# Fitting a minibinder to a WXG100 protein

The target is a WXG100 family type VII secretion target from Promicromonospora. Its binding site is a long, largely hydrophobic surface formed by helices and a connecting loop.

Target sequence: MPSATLSPEEFRVQLGQLRAAIGAVRREHATITAAMGQVETEFARAKEAWSTPAALTYEDVQKWFEHAAHELEELLAEMTRRMQHSYEVYRDVEERNSRNLSPQHNQQNGR

The starting binder has 63 residues and two helices: MSIIELFEKFFEDIIESVDHLIEATEKRDYGVSKILKNMKKILYRIFKSEKVVVEAYESIKKL

All structures and changes in binding described here come from computation, not measurement. Each round mutates the working design, meaning the best binder so far.

## Y to E at position 57

Y57, on the binder's second helix, rests against target M79 and M83. Does a mutation to E affect binding?

It seems to: predicted binding weakens, and Y57 stays. The variant cannot be placed on the target with confidence, so its contacts are unknown. A charged carboxylate is probably a poor substitute for an aromatic ring beside methionines.

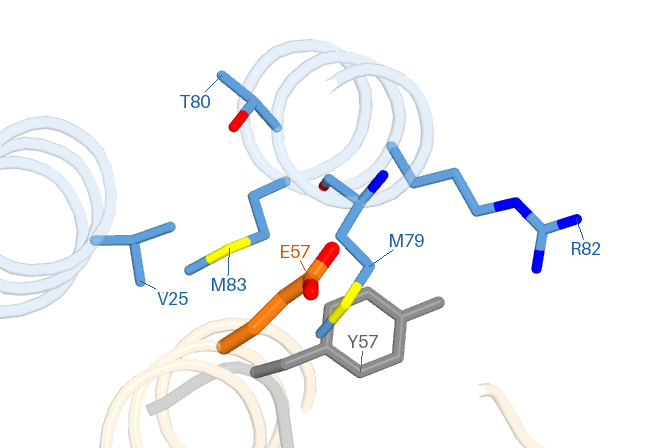
Y (gray) to E (orange) at position 57, with the variant laid onto the earlier pose and target residues including M79 and M83 in blue. Only one of the repeated predictions is pictured each time, with dashes for its possible hydrogen bonds; some don't hold up in repeat predictions, and the text doesn't count them.

## I to V at position 60

Near the binder's C terminus, I60 touches target L18, A21 and M83. Does shortening it to V help or harm binding?

It is predicted to help, and V60 joins the working design. Of those partners, valine retains only L18. A smaller side chain may settle more easily here, but the contacts do not explain the gain.

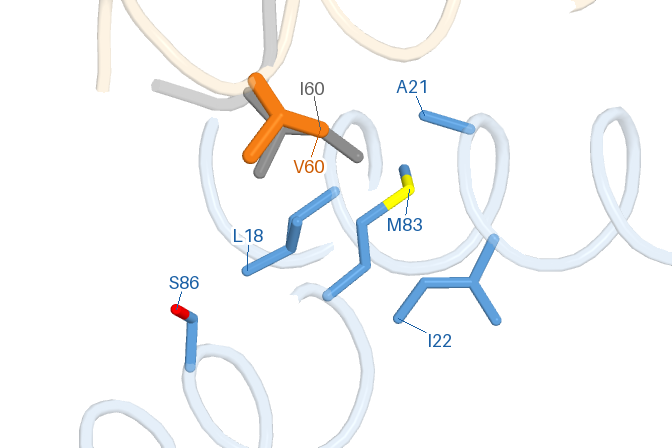
I to V at position 60, with target L18, A21, I22, M83 and S86.

## E to R at position 50

E50, on the binder's second helix, only grazes target I32 and L72. With R swapped in, does the binder hold on any differently?

Yes, its modelled hold loosens, so E50 remains. Arginine finds no lasting partner on the target. Several contacts appear elsewhere, while binder I46 loses target M36. The charge reversal may disturb how the helix sits.

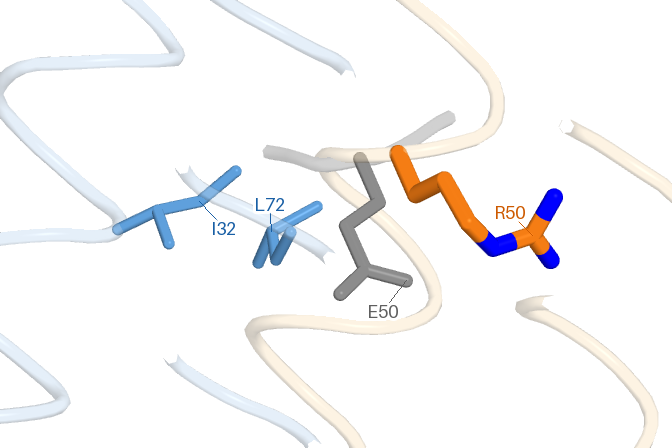
E to R at position 50, with target I32 and L72.

## K to M at position 61

K61, near the end of the binder's second helix, has no consistent contact with the target. Does a variant with M here outperform the working design?

Yes, it does in the prediction, and M61 is carried forward. It lies against target R82, M83 and S86, although binder S49 loses its packing against target E28. The flexible, uncharged side chain probably extends the buried surface at this end.

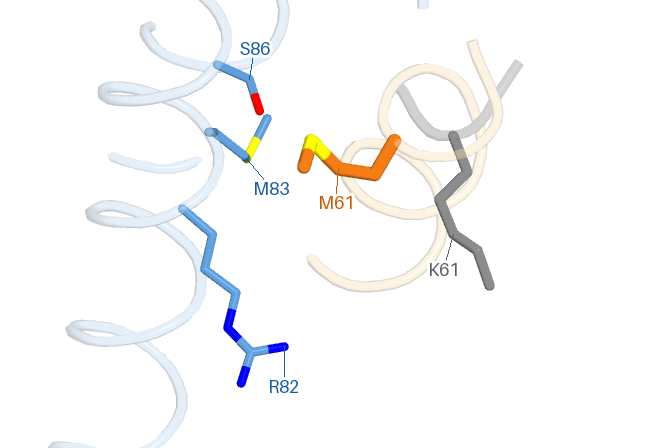
K to M at position 61, with target R82, M83 and S86.

## A to E at position 24

A24, on the binder's first helix, makes no sustained contact with the target. What would a mutation to E do to target engagement?

Engagement is predicted to strengthen, and E24 is kept. Glutamate has no steady target partner either, so the contacts offer no explanation. An effect on the binder's own helix or overall charge is possible.

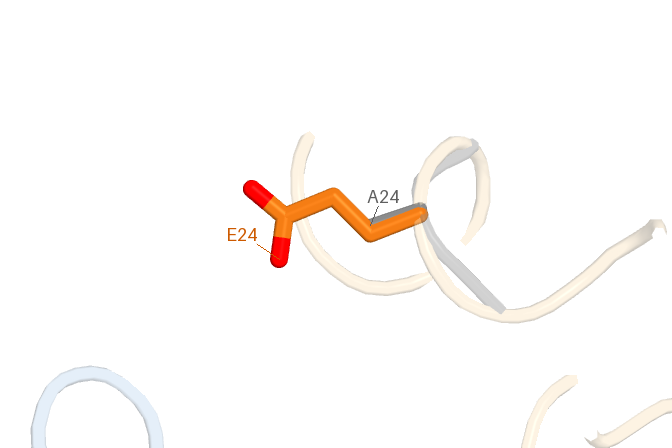
A to E at position 24, with no target residue near enough to be drawn.

## I to M at position 46 and A to I at position 56

On the binder's second helix, I46 touches target A35 and M36, while A56 just brushes target A21 and V25. Does binding rise when they become M and I, respectively?

Yes, computed binding rises, and both mutations are kept. M46 adds target I32 to the existing partners, and I56 now sits against A21 and V25. Elsewhere, binder I3 and F7 gain contacts while F11, L43 and V53 lose some. Better filling of hydrophobic space is a likely reason, but neither mutation can be credited alone.

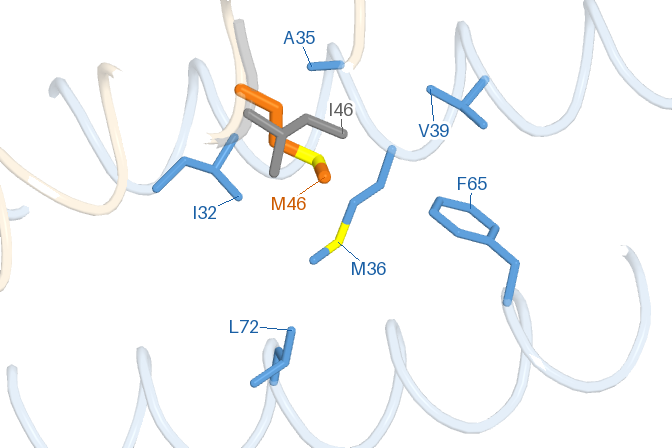
I to M at position 46, with target residues including I32, A35 and M36.

## I to L at position 42

Midway along the binder's second helix, I42 meets target A35, Q38 and V39. Does changing it to L affect binding?

Apparently so: predicted binding weakens, and I42 stays. Leucine keeps Q38 and V39 but loses A35. Since the two side chains are the same size, isoleucine's branch near the backbone probably fits this patch better.

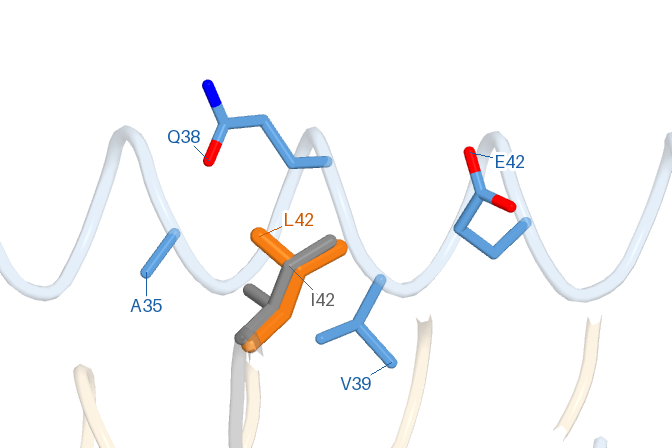
I to L at position 42, with target A35, Q38, V39 and E42.

## V to L at position 32

Early in the binder's second helix, V32 sits against target A49 and W50. Is a mutation to L helpful or harmful?

It is predicted to be very harmful, so V32 is retained. Leucine touches target A46 and W50 but leaves A49, and binder D29 loses its hydrogen bond to the backbone of target S51. The extra length may push the binder's loop away from the target's.

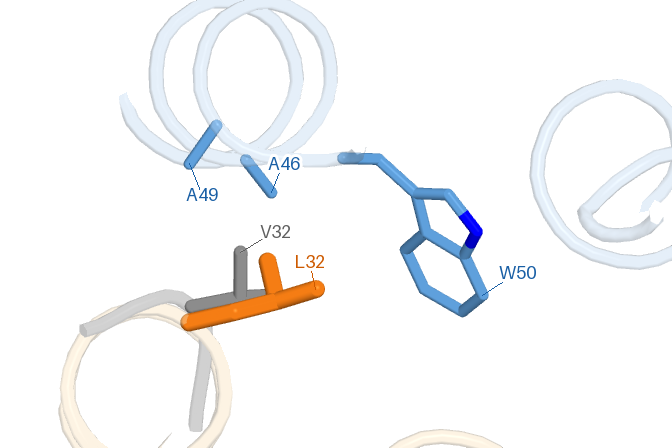
V to L at position 32, with target A46, A49 and W50.

## L to Y at position 43

L43, in the middle of the binder's second helix, contacts target V39. If Y takes its place, does the binder's hold change?

Yes, the predicted hold is far weaker, and L43 stays. Tyrosine trades target V39 for F65. Contacts shift along the binder's first helix, where I3, F7 and F10 lose target M79, L76 and W64, respectively. The bulky ring may disrupt packing across both helices.

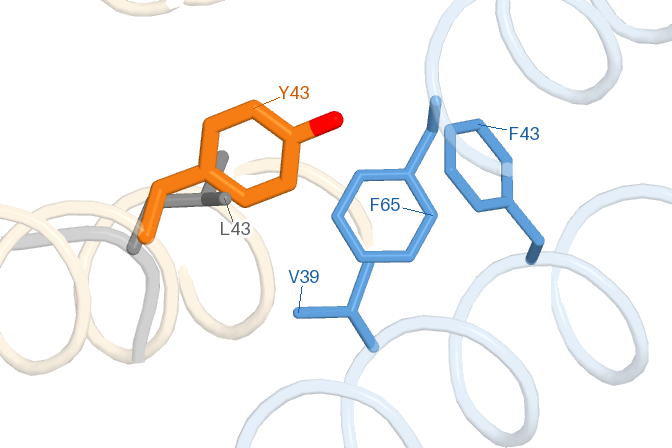
L to Y at position 43, with target V39, F43 and F65.

## S to Y at position 49

On the binder's second helix, S49 forms a hydrogen bond to target E28 and touches I32. Does a variant with Y here bind better than the working design?

No, it is expected to underperform, so S49 remains. Tyrosine lies against target T31 and I32, but the hydrogen bond is gone. The added packing apparently fails to make up for that polar interaction.

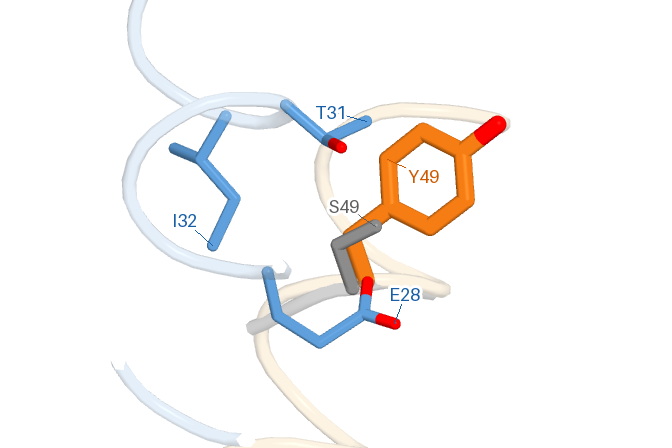
S to Y at position 49, with target E28, T31 and I32.

## I to M at position 14

I14, on the binder's first helix, nestles against target W64 and F65. What follows for engagement if it becomes M?

The prediction is weaker engagement, and I14 is retained. Methionine reaches the same aromatic residues, but binder F10 loses contact with both, even as I3 and V53 gain contacts. The more rigid isoleucine may better support this cluster.

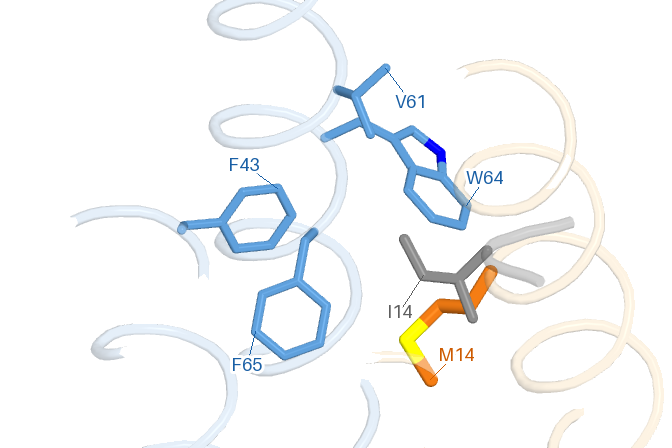
I to M at position 14, with target F43, V61, W64 and F65.

## S to W at position 17

S17, also on the binder's first helix, touches target V61. Does binding rise after a mutation to W?

No, modelled binding falls, and S17 stays. Tryptophan still contacts only V61, while binder L21 loses that partner and binder D29 loses its bond to the backbone of target S51. The large ring may wedge this end of the interface apart.

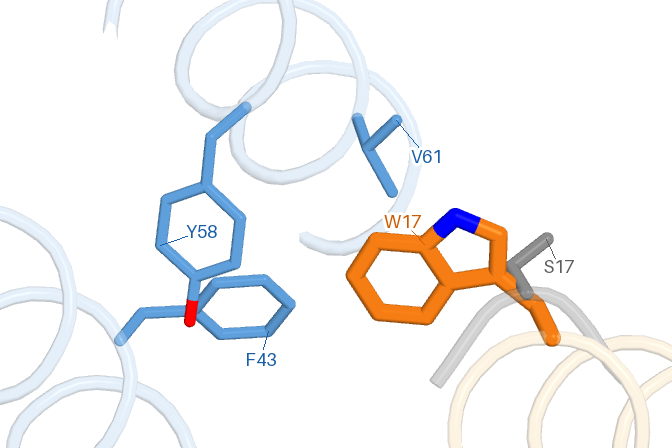
S to W at position 17, with target F43, Y58 and V61.

## L to F at position 43

Binder L43 rests on target V39. Does replacing it with F affect binding?

It seems to: predicted binding weakens greatly, so L43 remains. Phenylalanine keeps target V39 and adds F65, so the contacts alone do not explain the drop. Since F and Y both fare so poorly, ring bulk is a likelier cause than tyrosine's hydroxyl.

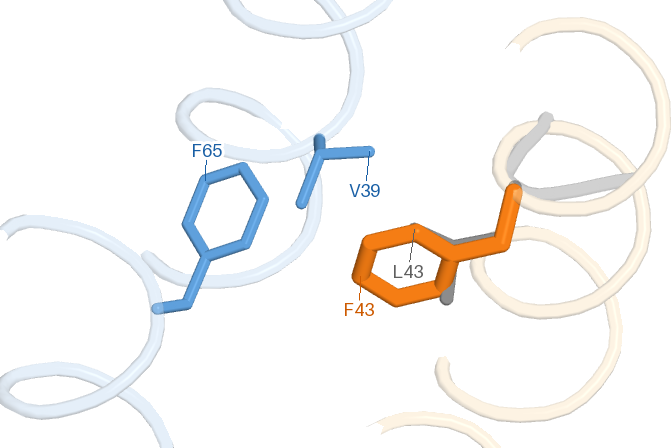
L to F at position 43, with target V39 and F65.

## I to Y at position 42 and L to K at position 43

Binder I42 contacts target A35, Q38 and V39, and its neighbour L43 shares V39. Do Y at 42 and K at 43 together help or harm binding?

They harm it in the prediction, and neither is kept. Y42 exchanges target A35 for E42, K43 has no stable target contact, and binder F10 loses target W64, F65 and L72. Lost hydrophobic packing is a plausible cause, though the two mutations' effects cannot be separated.

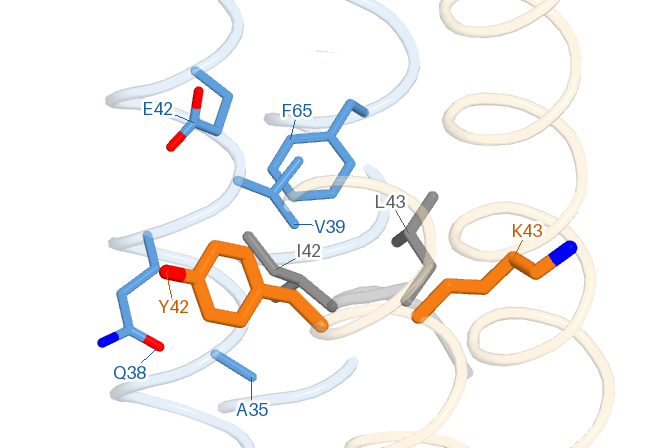
I to Y at position 42 and L to K at position 43, with target A35, Q38, V39, E42 and F65.

## L to A at position 36

L36, on the binder's second helix, makes only glancing contact with target A46. With A in its place, does the binder hold on differently?

Yes, its computed hold is much weaker, and L36 stays. Alanine has no regular target partner, and binder L21, M46 and E50 lose target V61, M36 and I32, respectively. Leucine may brace the binder's helices in a way its slight direct contact does not reveal.

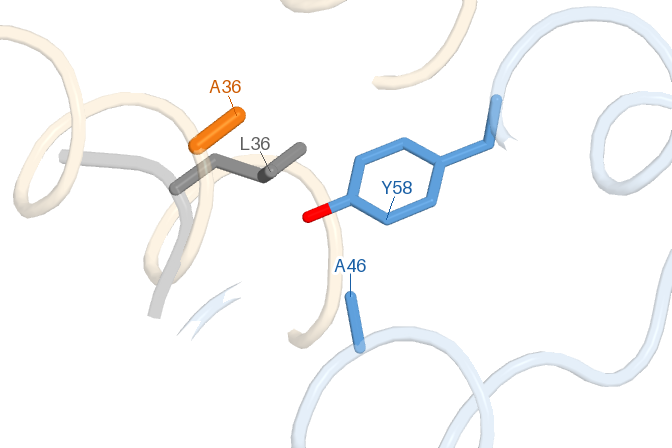
L to A at position 36, with target A46 and Y58.

## I to V at position 3

Near the binder's N terminus, I3 touches target M79. Does a variant with V here outperform the working design?

No, they are predicted to perform alike, and I3 is retained. Valine keeps target M79 and adds L75, suggesting that either branched hydrophobic residue suits this position.

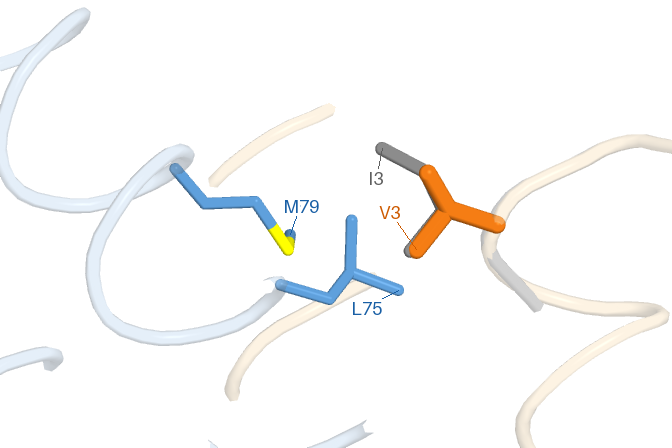
I to V at position 3, with target L75 and M79.

## What this target wants from a binder

The best design overall carries V60, M61, E24, M46 and I56. Its interface is modelled with confidence, and it is predicted to bind far better than the starting design.

Final sequence: MSIIELFEKFFEDIIESVDHLIEETEKRDYGVSKILKNMKKILYRMFKSEKVVVEIYESVMKL

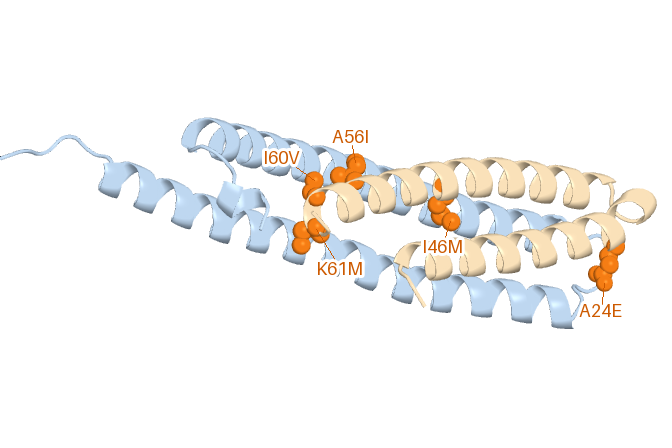
The whole final complex, with the target in pale blue, the binder in pale orange and side chains that differ from the start as orange spheres.

The predictions favor a long hydrophobic face spanning both binder helices. On the first, F7, F10, I14 and L21 cover the target's aromatic and aliphatic residues from Y58 to L76. On the second, M39, I42, L43 and M46 cover the target from I32 to F43. Near the binder's C terminus, the preferred set is an aromatic Y57, a compact V60 and a flexible M61, with hydrophobic I56 favored in combination with M46.

Polar side chains supply the modelled hydrogen bonds, joining binder D29, N38, R45 and S49 to target S51, E42, Q38 and E28, respectively. The predictions also favor binder E24 and L36, despite their having little or no direct contact.

They argue against aromatic rings at binder positions 17, 43 and 49, a negative charge at 57, arginine at 50 and trimming L36 to alanine. Even conservative swaps of binder I14, V32 and I42 weaken predicted binding, so these positions appear to need hydrophobic side chains that branch close to the backbone.